Interviewer: What surface does the binder cover? The target is a WYL domain-containing protein from a Vulcanimicrobiota bacterium, possibly just one domain of it.

The target sequence is: MEYGHSRIVRAAWLIARFVRREAVRFELYRDRFGASPRAFRRDLALVQNAGVRVAVEDGVYRMAPLHLERGAS

The starting 74-residue minibinder is: SEEEELEAFRDYTDADLDALWNATDDPTVRTGVRAVKFLQRLAREDGVENNEDVREGLRGAARPIVRLARRLAQ

Designer: A largely helical face. It includes the target's Ile8, Val9, Ala12, Ile15 and Ala16, with Arg20 and Arg32 nearby, and extends past Ala50 to Met63 and Leu66. Every structure and binding effect here is inferred by computation, not observed.

Interviewer: Which way does binding move with the binder mutations R34Q and G57A?

Designer: Downward, by prediction. Neither the start nor this mutant can be placed reliably on the target, so contacts offer no explanation.

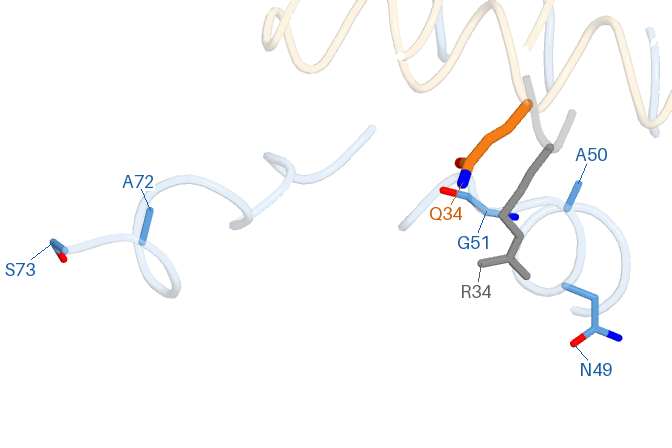
R34Q near target Asn49, Ala50 and Gly51, with the old side chain gray, the new one orange and target residues blue. Dashes in these pictures mark polar contacts in a single prediction; the description keeps to bonds found in a majority of the models.

Interviewer: Is the F38L, D53E mutant going to bind worse?

Designer: Yes, it is predicted to. Helix 3 loses an aromatic ring and helix 4 gets a longer acid, but the placement remains uncertain.

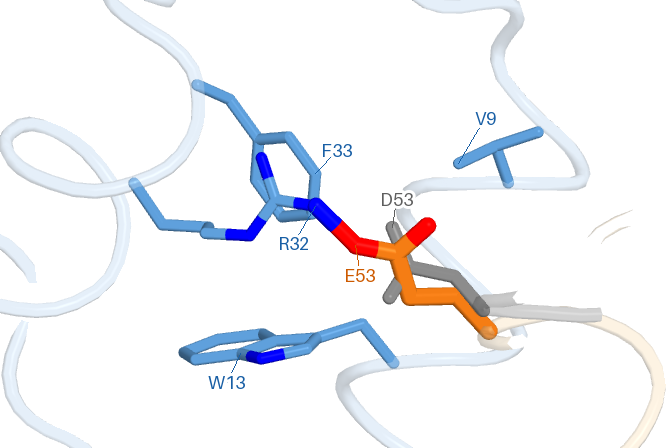
D53E with target Val9, Trp13, Arg32 and Phe33.

Interviewer: Does F38L with D46E reduce affinity?

Designer: Yes, predicted affinity falls, again without a trustworthy pose. The shared F38L is a suspect, though neither mutant isolates it.

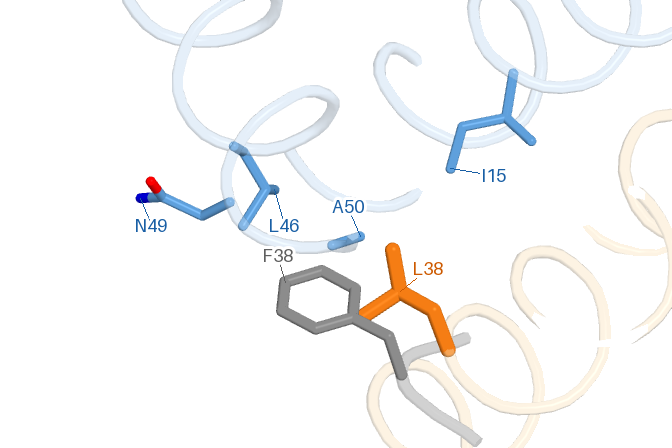
F38L with target Ile15, Leu46, Asn49 and Ala50.

Interviewer: Do F38Y and L39K weaken binding?

Designer: In the model, they do. Both make greasy helix 3 positions more polar, but there are no dependable contacts to interpret.

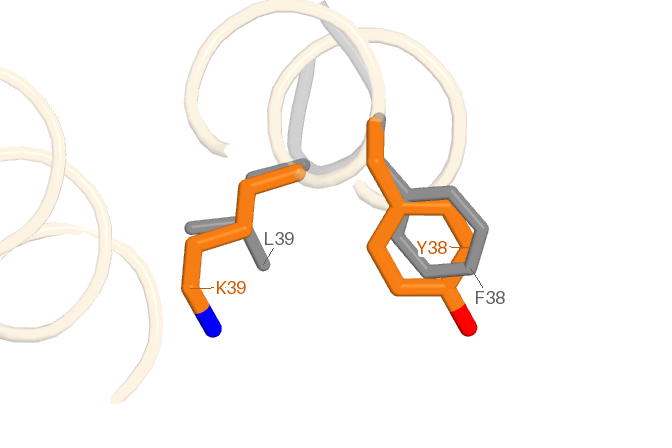
F38Y and L39K, with the old binder laid onto the new pose and no target residue close enough to draw.

Interviewer: Predict the consequence of A35S and R63K for target engagement.

Designer: Probably weaker engagement. One adds a hydroxyl to helix 3, and the other keeps a positive charge on helix 4. The pose is still unresolved.

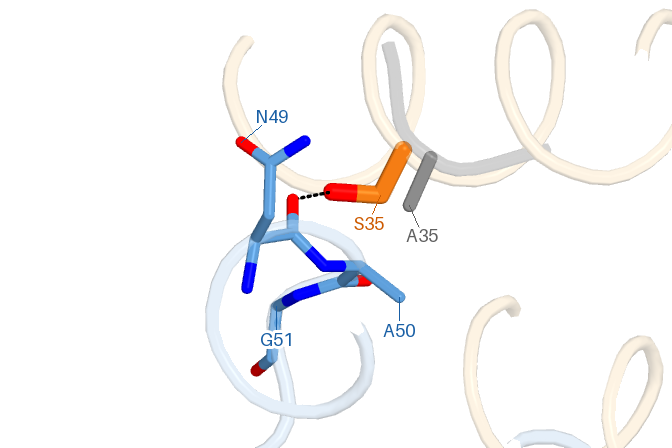
A35S near target Asn49, Ala50 and Gly51, with the old binder laid onto the new pose.

Interviewer: Which direction does A35E take us?

Designer: Predicted binding deteriorates. A larger, charged side chain seems unwelcome here, though no reliable pose shows why. The start remains the running best.

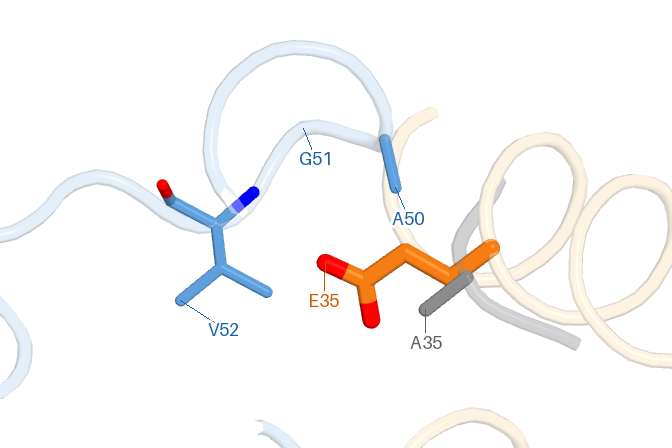
A35E with target Ala50, Gly51 and Val52.

Interviewer: Will the L42H mutant bind worse?

Designer: No, far better by prediction, and it becomes the running best. The binder now has a well-defined pose, with its His42 on helix 3 resting against target Ile8. Histidine offers a flat ring with polar edges, which may suit a partly exposed spot better than leucine. That contact alone doesn't explain so large a gain.

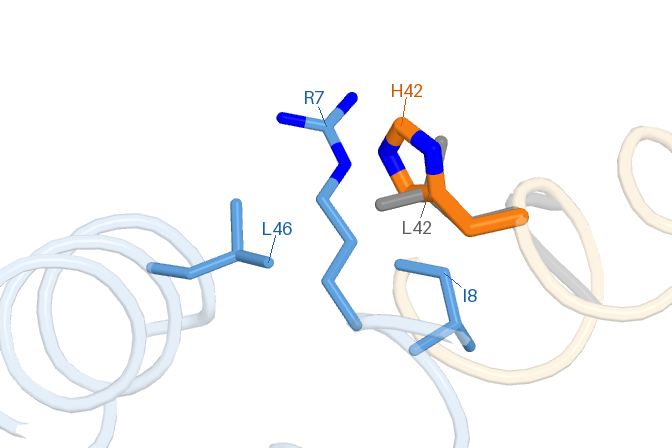
L42H with target Arg7, Ile8 and Leu46.

Interviewer: Do P27S and F38M lower affinity from there?

Designer: Yes, predicted affinity drops sharply. Binder Phe38 lies against target Ile8, Leu46 and Ala50, and methionine loses Leu46. Binder Pro27 grazes target Leu66 and Glu69, serine only Leu66. The binder's Leu39 gains target Ile8, while its Arg34 leaves target Gly51. A flexible chain may fill the ring's space poorly, but either mutation could be responsible.

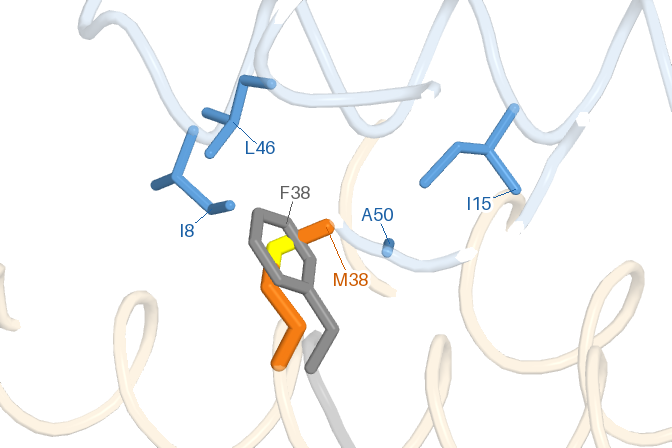
F38M with target Ile8, Ile15, Leu46 and Ala50.

Interviewer: Does F38Y alone weaken binding?

Designer: The prediction says it does. Tyrosine keeps target Ile8 and Ala50 but trades Leu46 for Asn49. Binder Leu39 again gains Ile8, and binder Arg34 loses its hydrogen bond to the Asn49 backbone. The hydroxyl probably fits this nonpolar patch badly and shifts the ring.

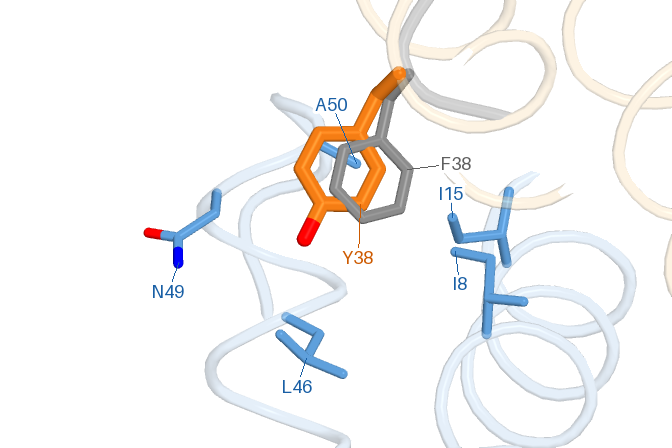
F38Y with target Ile8, Ile15, Leu46, Asn49 and Ala50.

Interviewer: What do you predict for engagement with G57A and G60A?

Designer: Probably stronger engagement, making this the running best. These helix 4 glycines only brush the target. Now binder Ala57 sits against target Ala12, binder Ala60 meets target Ala16 and Arg20, and binder Phe38 gains target Ile15. The methyl groups plausibly fill shallow gaps and steady the helix, though their shares can't be separated.

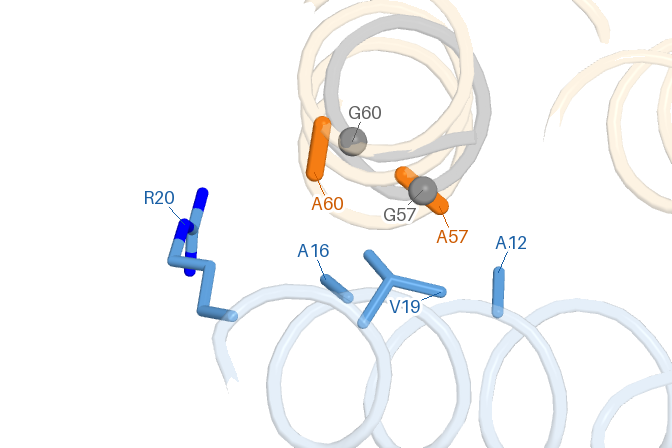
G57A and G60A with target Ala12, Ala16, Val19 and Arg20.

Interviewer: Which way does binding go with L39Q?

Designer: Steeply downward in the prediction. Binder Leu39, on helix 3, covers target Ala12 and Ile15, and with glutamine the pose becomes unreliable. Burying a polar amide against those hydrocarbon side chains is likely costly.

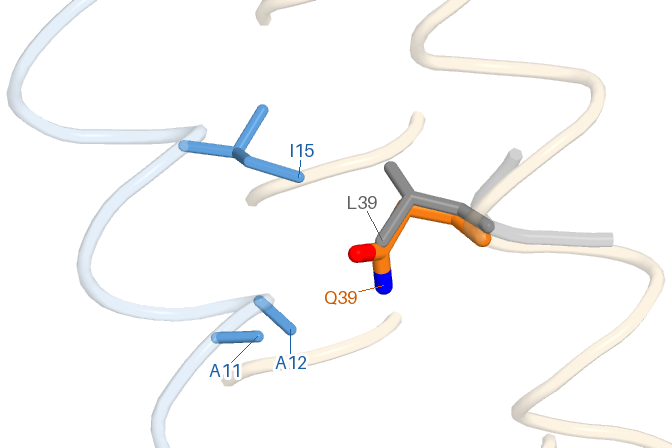
L39Q with target Ala11, Ala12 and Ile15.

Interviewer: Is the T28Y, T31F mutant going to bind worse?

Designer: No, about equally in the model, so it isn't kept. Early in helix 3, Tyr28 leans on target Leu66, which threonine only skimmed. Phe31 keeps threonine's contact with target Met63 and adds Val19, Gly51, Val52 and Leu66. Other contacts form too, but binder Pro27 loses Leu66, and binder Phe38 and Leu39 lose target Ile15. The gains and losses may cancel.

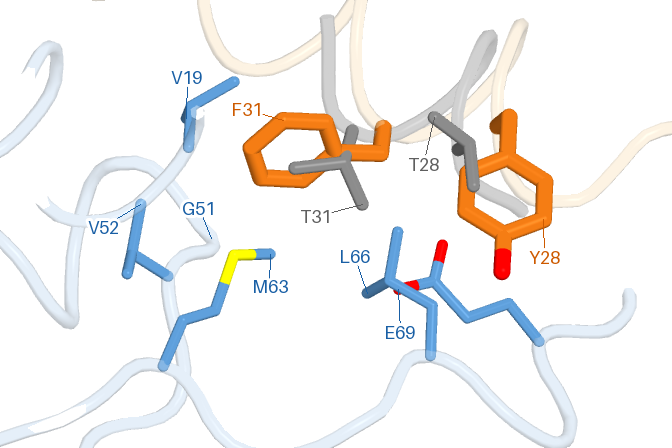
T28Y and T31F with target Val19, Gly51, Val52, Met63, Leu66 and Glu69.

Interviewer: Do A35G and F38A reduce affinity?

Designer: Yes, computed affinity falls a long way, and the pose is no longer dependable. Binder Phe38 spans target Ile8, Ile15, Leu46 and Ala50, while binder Ala35 lightly touches Ile15, Ala50 and Val52. Removing the ring probably leaves a hole, and glycine may also loosen the helix.

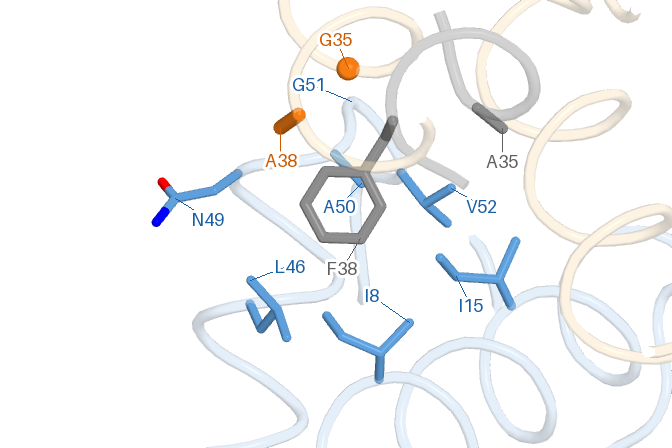
A35G and F38A with target Ile8, Ile15, Leu46, Asn49, Ala50, Gly51 and Val52.

Interviewer: Does D46E by itself weaken binding?

Designer: No, predicted binding looks unaffected, and the running best stands. Binder Asp46, late in helix 3, just reaches target Ser6 and Ile8. The longer glutamate hydrogen-bonds to Ser6 and lies against Ile8, but such a bond may do little better than water.

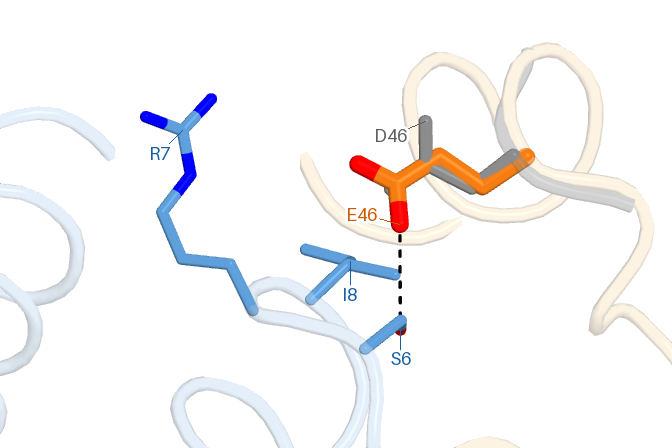
D46E with target Ser6, Arg7 and Ile8.

Interviewer: Predict the consequence of V48L and E56Y.

Designer: Probably no change in engagement, so neither carries forward. In the binder's loop, leucine adds target Ile8 to valine's contact with Val9. On helix 4, tyrosine replaces a salt bridge to target Arg20 with a hydrogen bond and reaches Ala16. Binder Ala57 also gains Ala16, but binder Val54 loses Val9. It looks like an even trade.

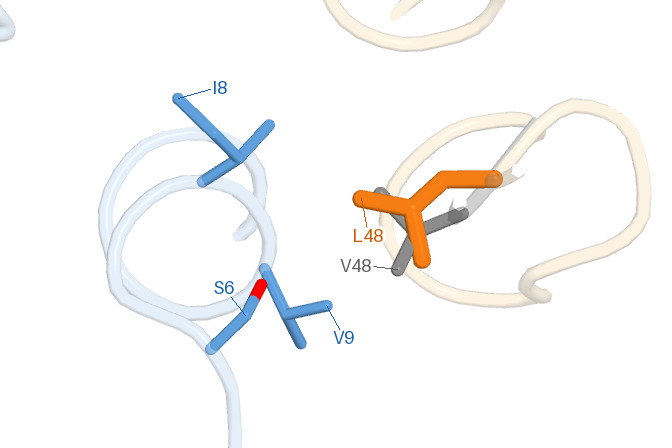
V48L with target Ser6, Ile8 and Val9.

Interviewer: In which direction do E5D and Q40R move binding?

Designer: Predicted binding improves, and this becomes the running best. Neither position, on helices 1 and 3 respectively, holds a steady target contact before or after. Binder Ala57 gains target Ala16 and binder Phe38 loses target Ile15, which doesn't explain the improvement. Any effect is presumably indirect.

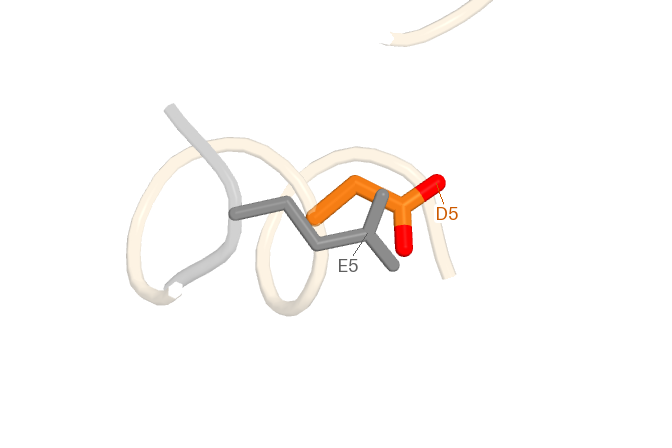
E5D, with no target residue close enough to draw.

Interviewer: Which design is best overall?

Designer: The one combining L42H, G57A, G60A, E5D and Q40R. It has a confidently modelled interface and is predicted to bind far better than the start.

Its sequence is: SEEEDLEAFRDYTDADLDALWNATDDPTVRTGVRAVKFLRRHAREDGVENNEDVREALRAAARPIVRLARRLAQ

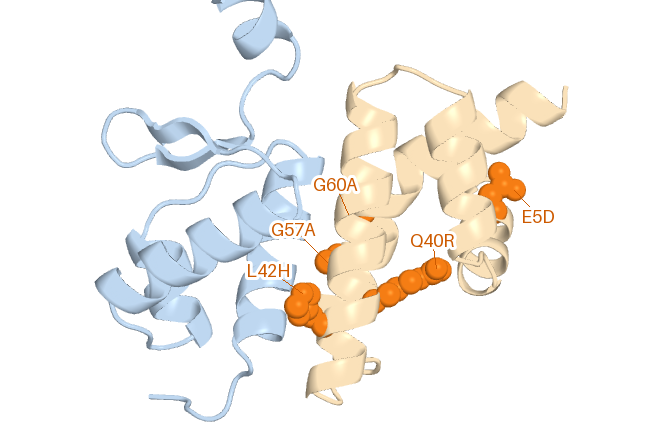
The final complex, with the target pale blue, the binder pale orange and side chains that differ from the start as orange spheres.

Interviewer: What does this target want from a binder?

Designer: The predictions favor a close nonpolar fit. On binder helix 3, that means phenylalanine at 38 against target Ile8, Leu46 and Ala50, leucine at 39 over Ala12 and Ile15, and histidine at 42 beside Ile8. Alanine looks suited to 35, where the backbone hydrogen-bonds to target Ala50.

On helix 4, they favor the alanine pair at 57 and 60, facing target Ala12 and Ala16. Binder Val48 and Val54 cover target Val9, while binder Asp53 and Glu56 form salt bridges with target Arg32 and Arg20, though neither bridge is shown to be essential.

They argue against a polar side chain at 39, glutamate at 35, and replacing Phe38, even with tyrosine. Larger side chains at 28, 31, 46, 48 and 56 add contacts in these mutants but bring no predicted benefit.